A binder for this site had to deal with a mixed surface, where hydrophobic side chains on short helices lay close to charged groups and polar loops. Covering the former can be favorable, but burying the latter without a partner has a cost. The target was an AraC/XylS-type helix-turn-helix domain-containing protein from an unclassified Paenibacillus, and the binder was a nanobody.

Target sequence, possibly one domain of the protein: MDWLARMNRAMDYIEMNLTEEIEVDKVAQKACCSSHQFLRMFSYITNVTLTEYIRRRRLTLAAIDLQNNKAKVIDIAFKYGYESPVIFVRAFQLMHGVTPAKVRQEVIELKAYPRLSFHN

Starting nanobody: QVQLVESGGGLVQAGGSLRLSCAASGRTFSIGDMAWFRQAPGKEREFVAAVEWSGTTYYADSVKGRFTISRDNAKNTVFLQMNSLKPEDTAVYYCAAEDQRSLRGALGEYDYWGQGTQVTVSS

The two are predicted to dock like this:
């Protein structure tokens, strides 16, 4: 299996588990390398940390959920791995520039962070 | 493990400036985001500013336009340039850092905390 296929397998694992706990050791196993090697390589290639990537993806999906369903803000916070709605609201507002409540009330265009894929 | 040490606090008159620094030591490879929080007497600790490893910055509304966060990844140091200081900015300022291996992904949650440095702004 070539290196691009290994990296994209790791990305598939991350994307399938954005609403669950993600373990760095399992991500690295999908790429057939150590956790230290994966984190270093990911940051070198992408110019962001794996944590930055996961945060951006989770908050993008949270914004979509807020616009498309009736789930409470507290339930969306827990869905995407936030320990409290206070922390979720802060992170959401810092990244998107608006509160979760405002996104629910109005049609607002937000910056979306798409999943990454690795290509030649 | 990571240790964070703040410096640069002190007493300053309203309208003045201070520059805080926070140096990280230990297993600094694992440091992701870095941030500043503050806590005034009798109040809860509040977010001030954060900078991602990639350089993206975030600010609380109360400090936007007056404070600038920056980092030097080679030295594992984060800075807070505080301009146009007000008596309301009086607090203990804490440096915080994320361990990127935790993969919590929550902006505003941090694994390591400094002991704090006092900033006092007199009228």
């Amino acid at each position: 299996m070539d290196w691009l296929a290994r990296m994209n397998r790791a990305m598939d694992y991350i994307e399938m588990n954005l609403t669950e706990e993600i373990e760095v050791d399992k991500v690295a196993q999908k790429a057939c390398c150590s956790s230290h090697q994966f984190l270093r390589m990911f940051s070198y290639i992408t110019n962001v940390t794996l944590t930055e990537y996961i945060r951006r993806r989770r908050l993008t999906l949270a914004a979509i959920d807020l616009q498309n369903n009736k789930a409470k803000v507290i339930d969306i916070a827990f869905k995407y791995g936030y320990e409290s709605p206070v922390i979720f609201v802060r992170a959401f507002q810092l990244m998107h520039g608006v509160t979760p409540a405002k996104v629910r009330q109005e049609v607002i265009e937000l910056k979306a962070y798409p999943r990454l894929s690795f290509h030649n | 493990q990571v240790q964070l040490v703040e410096s640069g606090g002190g007493l300053v008159q309203a309208g003045g400036s201070l520059r805080l620094s926070c140096a990280a030591s230990g297993r600094t490879f694992s440091i992701g985001d870095m941030a500043w929080f503050r806590q005034a007497p009798g109040k809860e600790r509040e977010f001030v500013a954060a900078v991602e490893w990639s350089g993206t910055t975030y600010y609380a509304d109360s400090v936007k336009g007056r404070f600038t966060i920056s980092r030097d990844n080679a030295k594992n140091t984060v800075f807070l340039q505080m301009n146009s200081l007000k008596p309301e900015d009086t607090a203990v300022y804490y440096c915080a850092a994320e361990d990127q291996r935790s993969l919590r992904g929550a902006l505003g949650e941090y694994d390591y905390w400094g002991q704090g440095t006092q900033v006092t702004v007199s009228s």

All structures and outcomes here came from prediction, and none from experiment. Residues are numbered sequentially along each chain, without an antibody numbering scheme. Each trial made substitutions in the binder and was compared with the parent, the best design up to that point.

## Trial 1: W53Y

With W53Y in CDR2, the modelled interface deteriorated sharply. The tryptophan had lain against target S43, N47, V48 and T49, while its backbone hydrogen-bonded to target E52. Tyrosine kept that bond and reached S43 and T49, but lost N47 and V48. Binder L103 picked up target E23 without offsetting the loss. A single ring was probably too small for this patch, and the parent was kept.

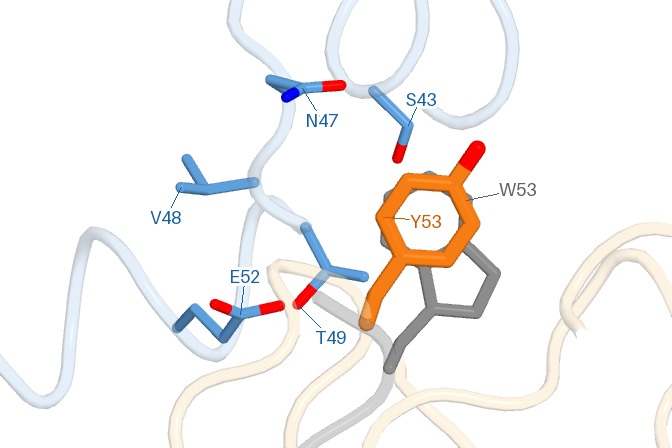
W53Y beside target S43, N47, V48, T49 and E52, with the old side chain in gray, the new one in orange and target residues in blue. Dashes in these pictures mark polar contacts in a single prediction; the text follows the consensus of the predictions, so the two can differ.

## Trial 2: W53H

W53H also gave a large predicted loss and was discarded. Histidine preserved the backbone bond to target E52, but of the surface that tryptophan had covered it touched only T49. Binder L103 again reached target E23. Both smaller rings thus suggested that the breadth of the indole mattered more than aromatic character alone.

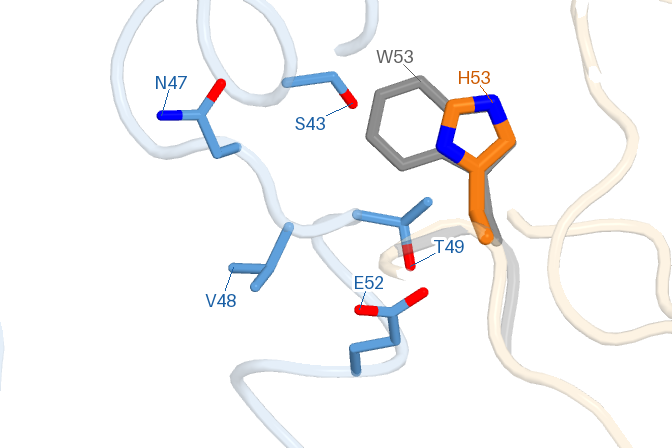
W53H with target S43, N47, V48, T49 and E52.

## Trial 3: S54K and L103H

The design combining S54K in CDR2 with L103H in CDR3 was predicted to bind far worse, and neither substitution was kept. In the parent, the serine had touched target V48 and hydrogen-bonded to target E52, while the leucine sat among target I22, V24, L50 and I54. The variant could not be placed reliably, so its contacts were unknown. A long cation replacing a small hydroxyl, or a polar ring in a hydrophobic pocket, could each have been responsible.

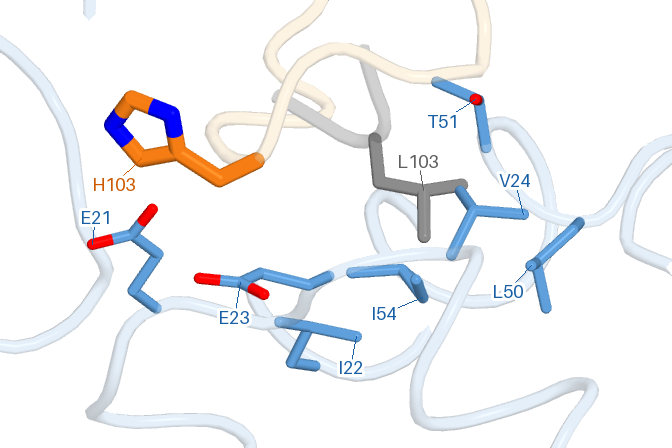
L103H with target E21, I22, E23, V24, L50, T51 and I54.

## Trial 4: R101L

R101L in CDR3 was predicted to strengthen binding, and this design became the parent. Arginine had only grazed target V24 and L39, whereas leucine settled against target H36 and L39. A compact nonpolar side chain probably suited this spot better than a long, charged one.

Nearby contacts shifted too. Binder E98 traded its salt bridge with target R55 for a hydrogen bond to target T51, and binder Q100 lost its backbone bond to T51. Binder A106 moved from target Y82 to I54, and binder L103 gained target E23.

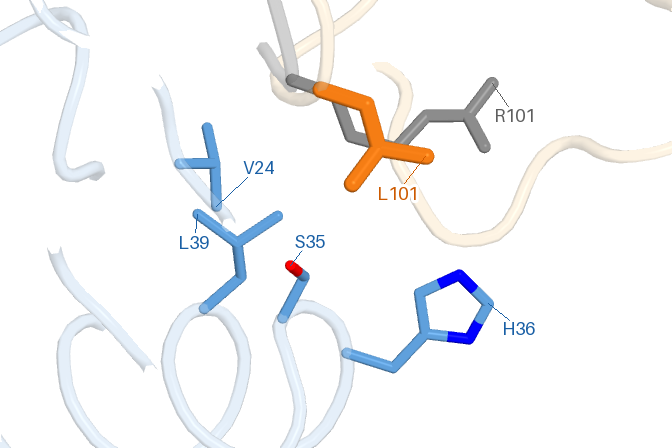
R101L with target V24, S35, H36 and L39.

## Trial 5: S54N

S54N was predicted to weaken binding greatly, so serine stayed. Asparagine found a hydrogen bond to the backbone of target N47, but gave up the serine's packing on target V48 and its side-chain and backbone bonds with target E52. Binder W53 also lost V48. The larger amide apparently could not reproduce the close fit of a short hydroxyl.

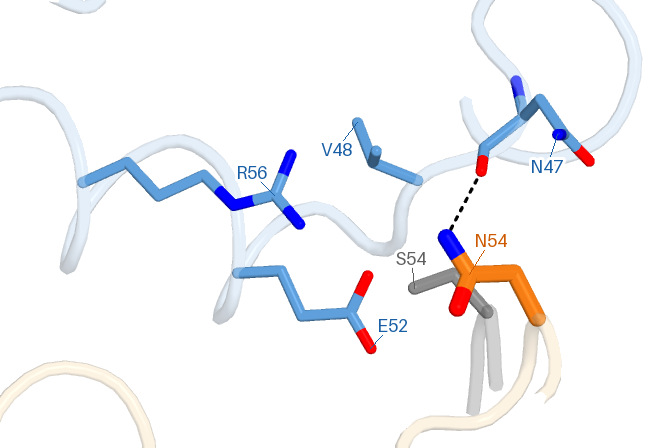
S54N with target N47, V48, E52 and R56.

## Trial 6: Q100E and L107G

Together, Q100E and L107G in CDR3 brought a predicted gain, and both were carried forward. Glutamate kept the glutamine's packing on target L39 and T49, and added hydrogen bonds to target T49 and T51, including the T51 backbone. A carboxylate is a good acceptor for such hydroxyl and amide groups. Glycine gave up the leucine's packing on target G81 and Y82, and only brushed that region.

Binder A106 also gained a backbone bond to target R58, while binder E98 left target T51 and regained its salt bridge with R55. The glutamate's new bonds offered a plausible explanation, but neither substitution was tested alone.

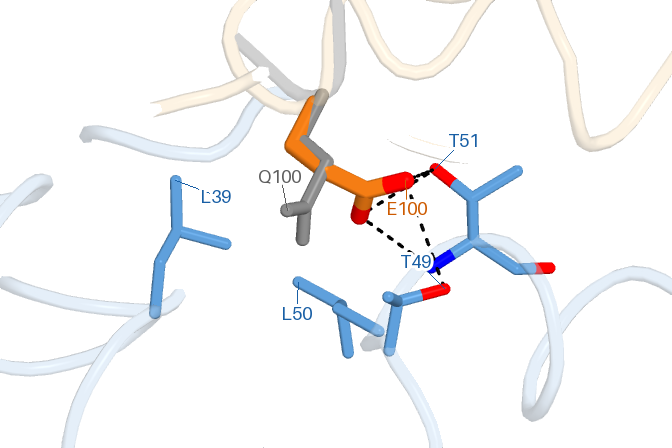
Q100E with target L39, T49, L50 and T51.

## Trial 7: E98N

The modelled interface improved with E98N in CDR3, making this design the parent. The glutamate's salt bridge with target R55 disappeared, and asparagine made only glancing contact with target T51. Binder E100 gained packing on T51, while binder L103 lost target E23. These contacts did not clearly explain the gain, although removing a negative charge near E100 may have helped.

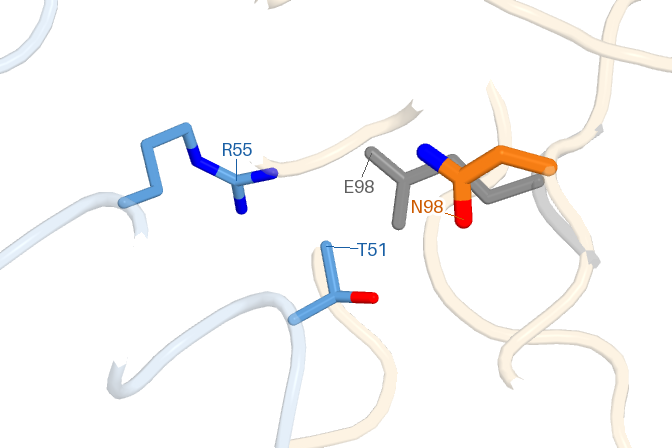
E98N with target T51 and R55.

## Trial 8: S54M

The S54M variant was predicted to bind worse and was set aside. Methionine packed against target N47 and V48, but the serine's hydrogen bonds to target E52 were gone. Binder W53 also lost target S43, N47 and V48, although binder L103 regained target E23. Like asparagine, this larger side chain seemed both to sacrifice the bonds and to disturb the neighboring tryptophan.

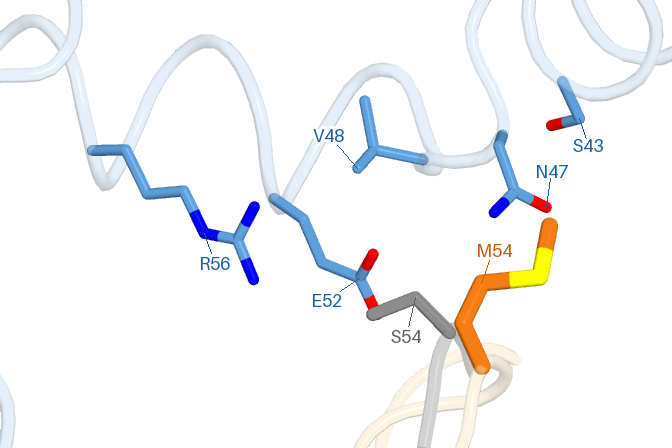
S54M with target S43, N47, V48, E52 and R56.

## Trial 9: G107N

G107N left predicted binding essentially unchanged, so glycine remained. Where glycine had made little contact, asparagine packed on target G81 and Y82 and hydrogen-bonded to target R58 and the Y80 backbone. The new bonds may only have repaid the cost of taking polar groups away from water.

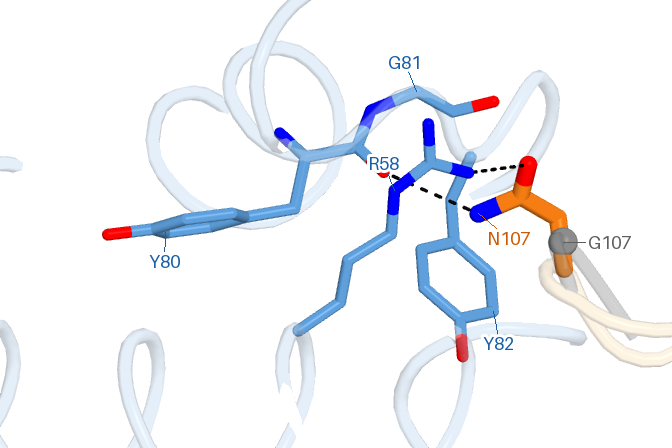
G107N with target R58, Y80, G81 and Y82.

## Trial 10: G107A

G107A made no appreciable difference to the modelled interface and was not adopted. The added methyl group rested on target Y82, which glycine had only skimmed. Position 107 appeared to tolerate modest side chains, polar or nonpolar, without benefiting from them.

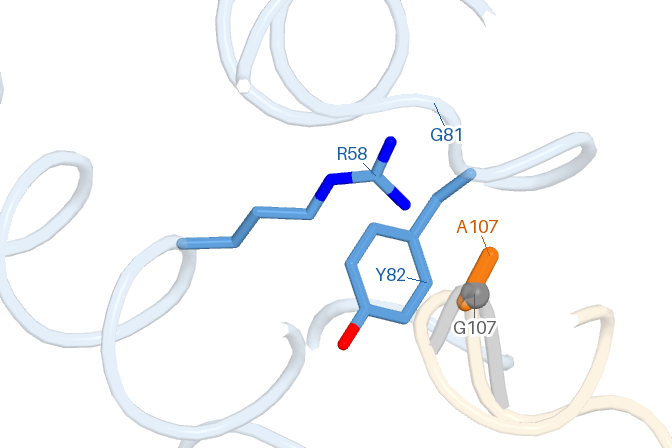
G107A with target R58, G81 and Y82.

## Trial 11: F29Y and E109D

Pairing F29Y in CDR1 with E109D in CDR3 was neutral for predicted binding, and the parent stood. Tyrosine lay against target H36 just as phenylalanine had. Aspartate, like glutamate, remained near the negative charge of target E83. Both substitutions preserved the existing chemistry, including that potential repulsion.

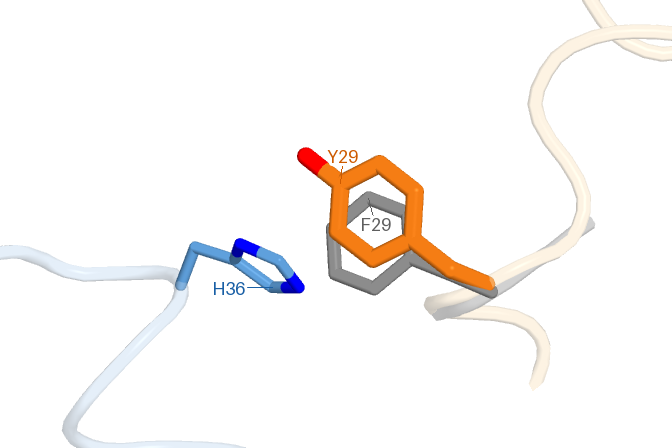
F29Y with target H36.

## Trial 12: N98T

With N98T, the modelled interface held about level, and asparagine was retained. Its faint contact with target T51 gave way to a threonine with no consistent target partner. This fitted the idea that the earlier gain came from removing glutamate, rather than from an interaction specific to asparagine.

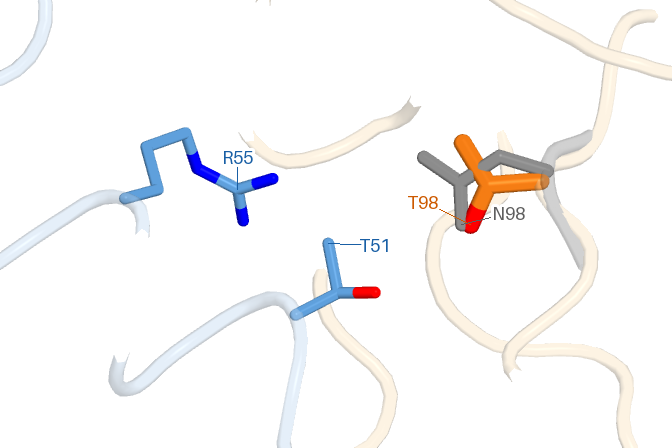
N98T with target T51 and R55.

## Trial 13: Y58E

Y58E in CDR2 produced a predicted loss and was dropped. Both tyrosine and glutamate touched target L94, so the change was in the nature of the contact. An aromatic face probably covered the leucine better than a flexible side chain whose charged tip favors water.

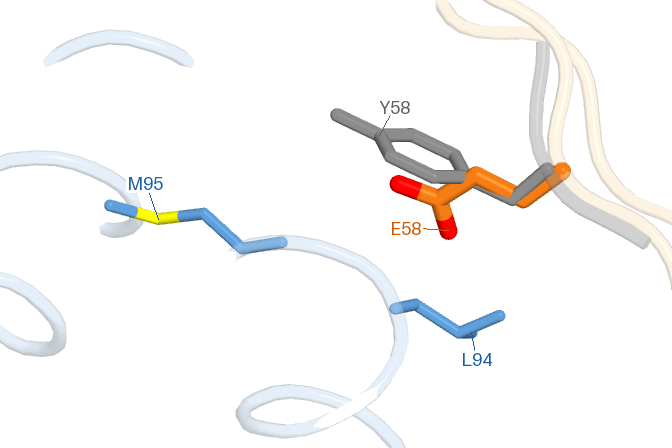
Y58E with target L94 and M95.

## Trial 14: E52G and G107N

The combination of E52G in CDR2 and G107N was predicted to weaken binding, leaving the parent in place. Binder E52 had formed salt bridges with target R55 and R56, despite lying against the like-charged target E52. Glycine lost these contacts. Binder W53 and S54 also lost target V48, and W53 lost its backbone bond to target E52.

N107 packed on target G81 and Y82 and bonded to R58 and the G81 backbone. Binder G108 gained a backbone bond to target R90, and binder L103 reached target E23. Since G107N alone had been neutral, E52G was the likely cause of the loss.

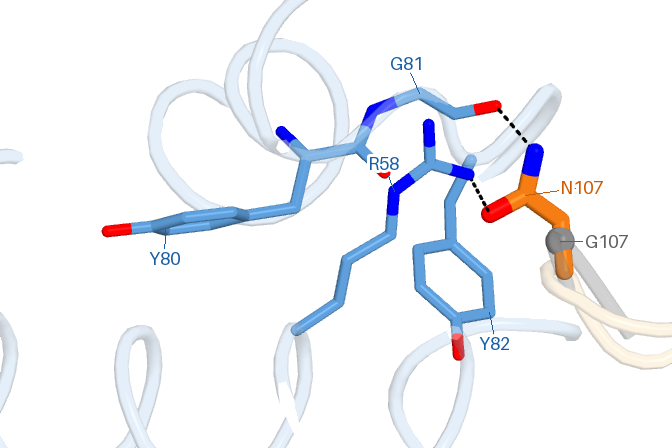
G107N with target R58, Y80, G81 and Y82.

## Trial 15: L103V

L103V caused a steep deterioration in the modelled interface, so leucine was kept. Valine still touched target I22, V24, L50 and I54, losing only T51, and binder A106 gained a backbone bond to target Y82. Such small contact changes did not by themselves explain the size of the loss. The shorter, beta-branched valine may have filled the pocket less completely.

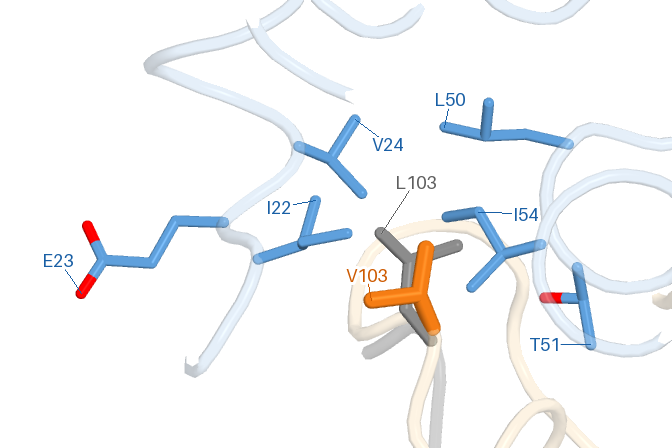
L103V with target I22, E23, V24, L50, T51 and I54.

## Trial 16: A106F

With A106F in CDR3, the design was predicted to bind much worse, and alanine stayed. Its methyl group had rested on target I54, whereas phenylalanine lay against target R55. Binder G105 also lost its backbone bond to R55. The ring was probably too bulky for the alanine's place and displaced this stretch of the loop.

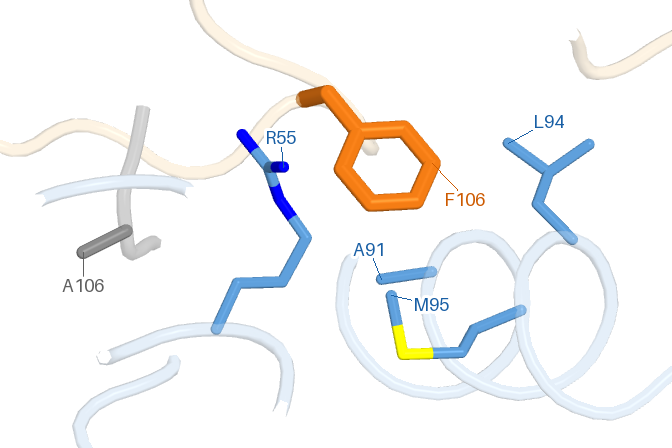
A106F with target R55, A91, L94 and M95, with the old binder laid onto the new pose.

## The resulting design

The best design was the one from trial 7, carrying E98N, Q100E, R101L and L107G. It was predicted to bind far better than the starting nanobody, and its interface was modelled with confidence.

Final nanobody: QVQLVESGGGLVQAGGSLRLSCAASGRTFSIGDMAWFRQAPGKEREFVAAVEWSGTTYYADSVKGRFTISRDNAKNTVFLQMNSLKPEDTAVYYCAANDELSLRGAGGEYDYWGQGTQVTVSS

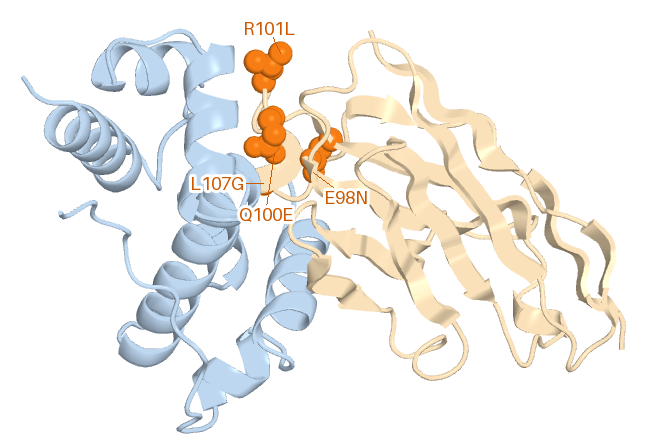
The whole final complex, with the target in pale blue, the binder in pale orange and side chains that differ from the start as orange spheres.

## What the predictions favored

In CDR2, the predictions favored a broad tryptophan at binder position 53, across target S43 and N47 to T49, and a small serine at 54, bonded to target E52. They also supported an acid at binder position 52, facing target R55 and R56, and an aromatic ring at 58, on target L94.

In CDR3, they favored leucine at 103 in the pocket formed by target I22, V24, L50 and I54, leucine at 101 against target H36 and L39, and a small alanine at 106. Glutamate at 100 bonded well to target T49 and T51, though its predicted benefit was seen only alongside L107G. Binder position 98 did best with a neutral polar residue, and 107 accepted glycine, alanine or asparagine.

The changes to avoid were shrinking binder W53 or L103, enlarging S54 or A106, putting an acid at 58 and, probably, removing the acid at 52. Across the site, side-chain fit appeared to matter more than simply adding a hydrogen bond or salt bridge.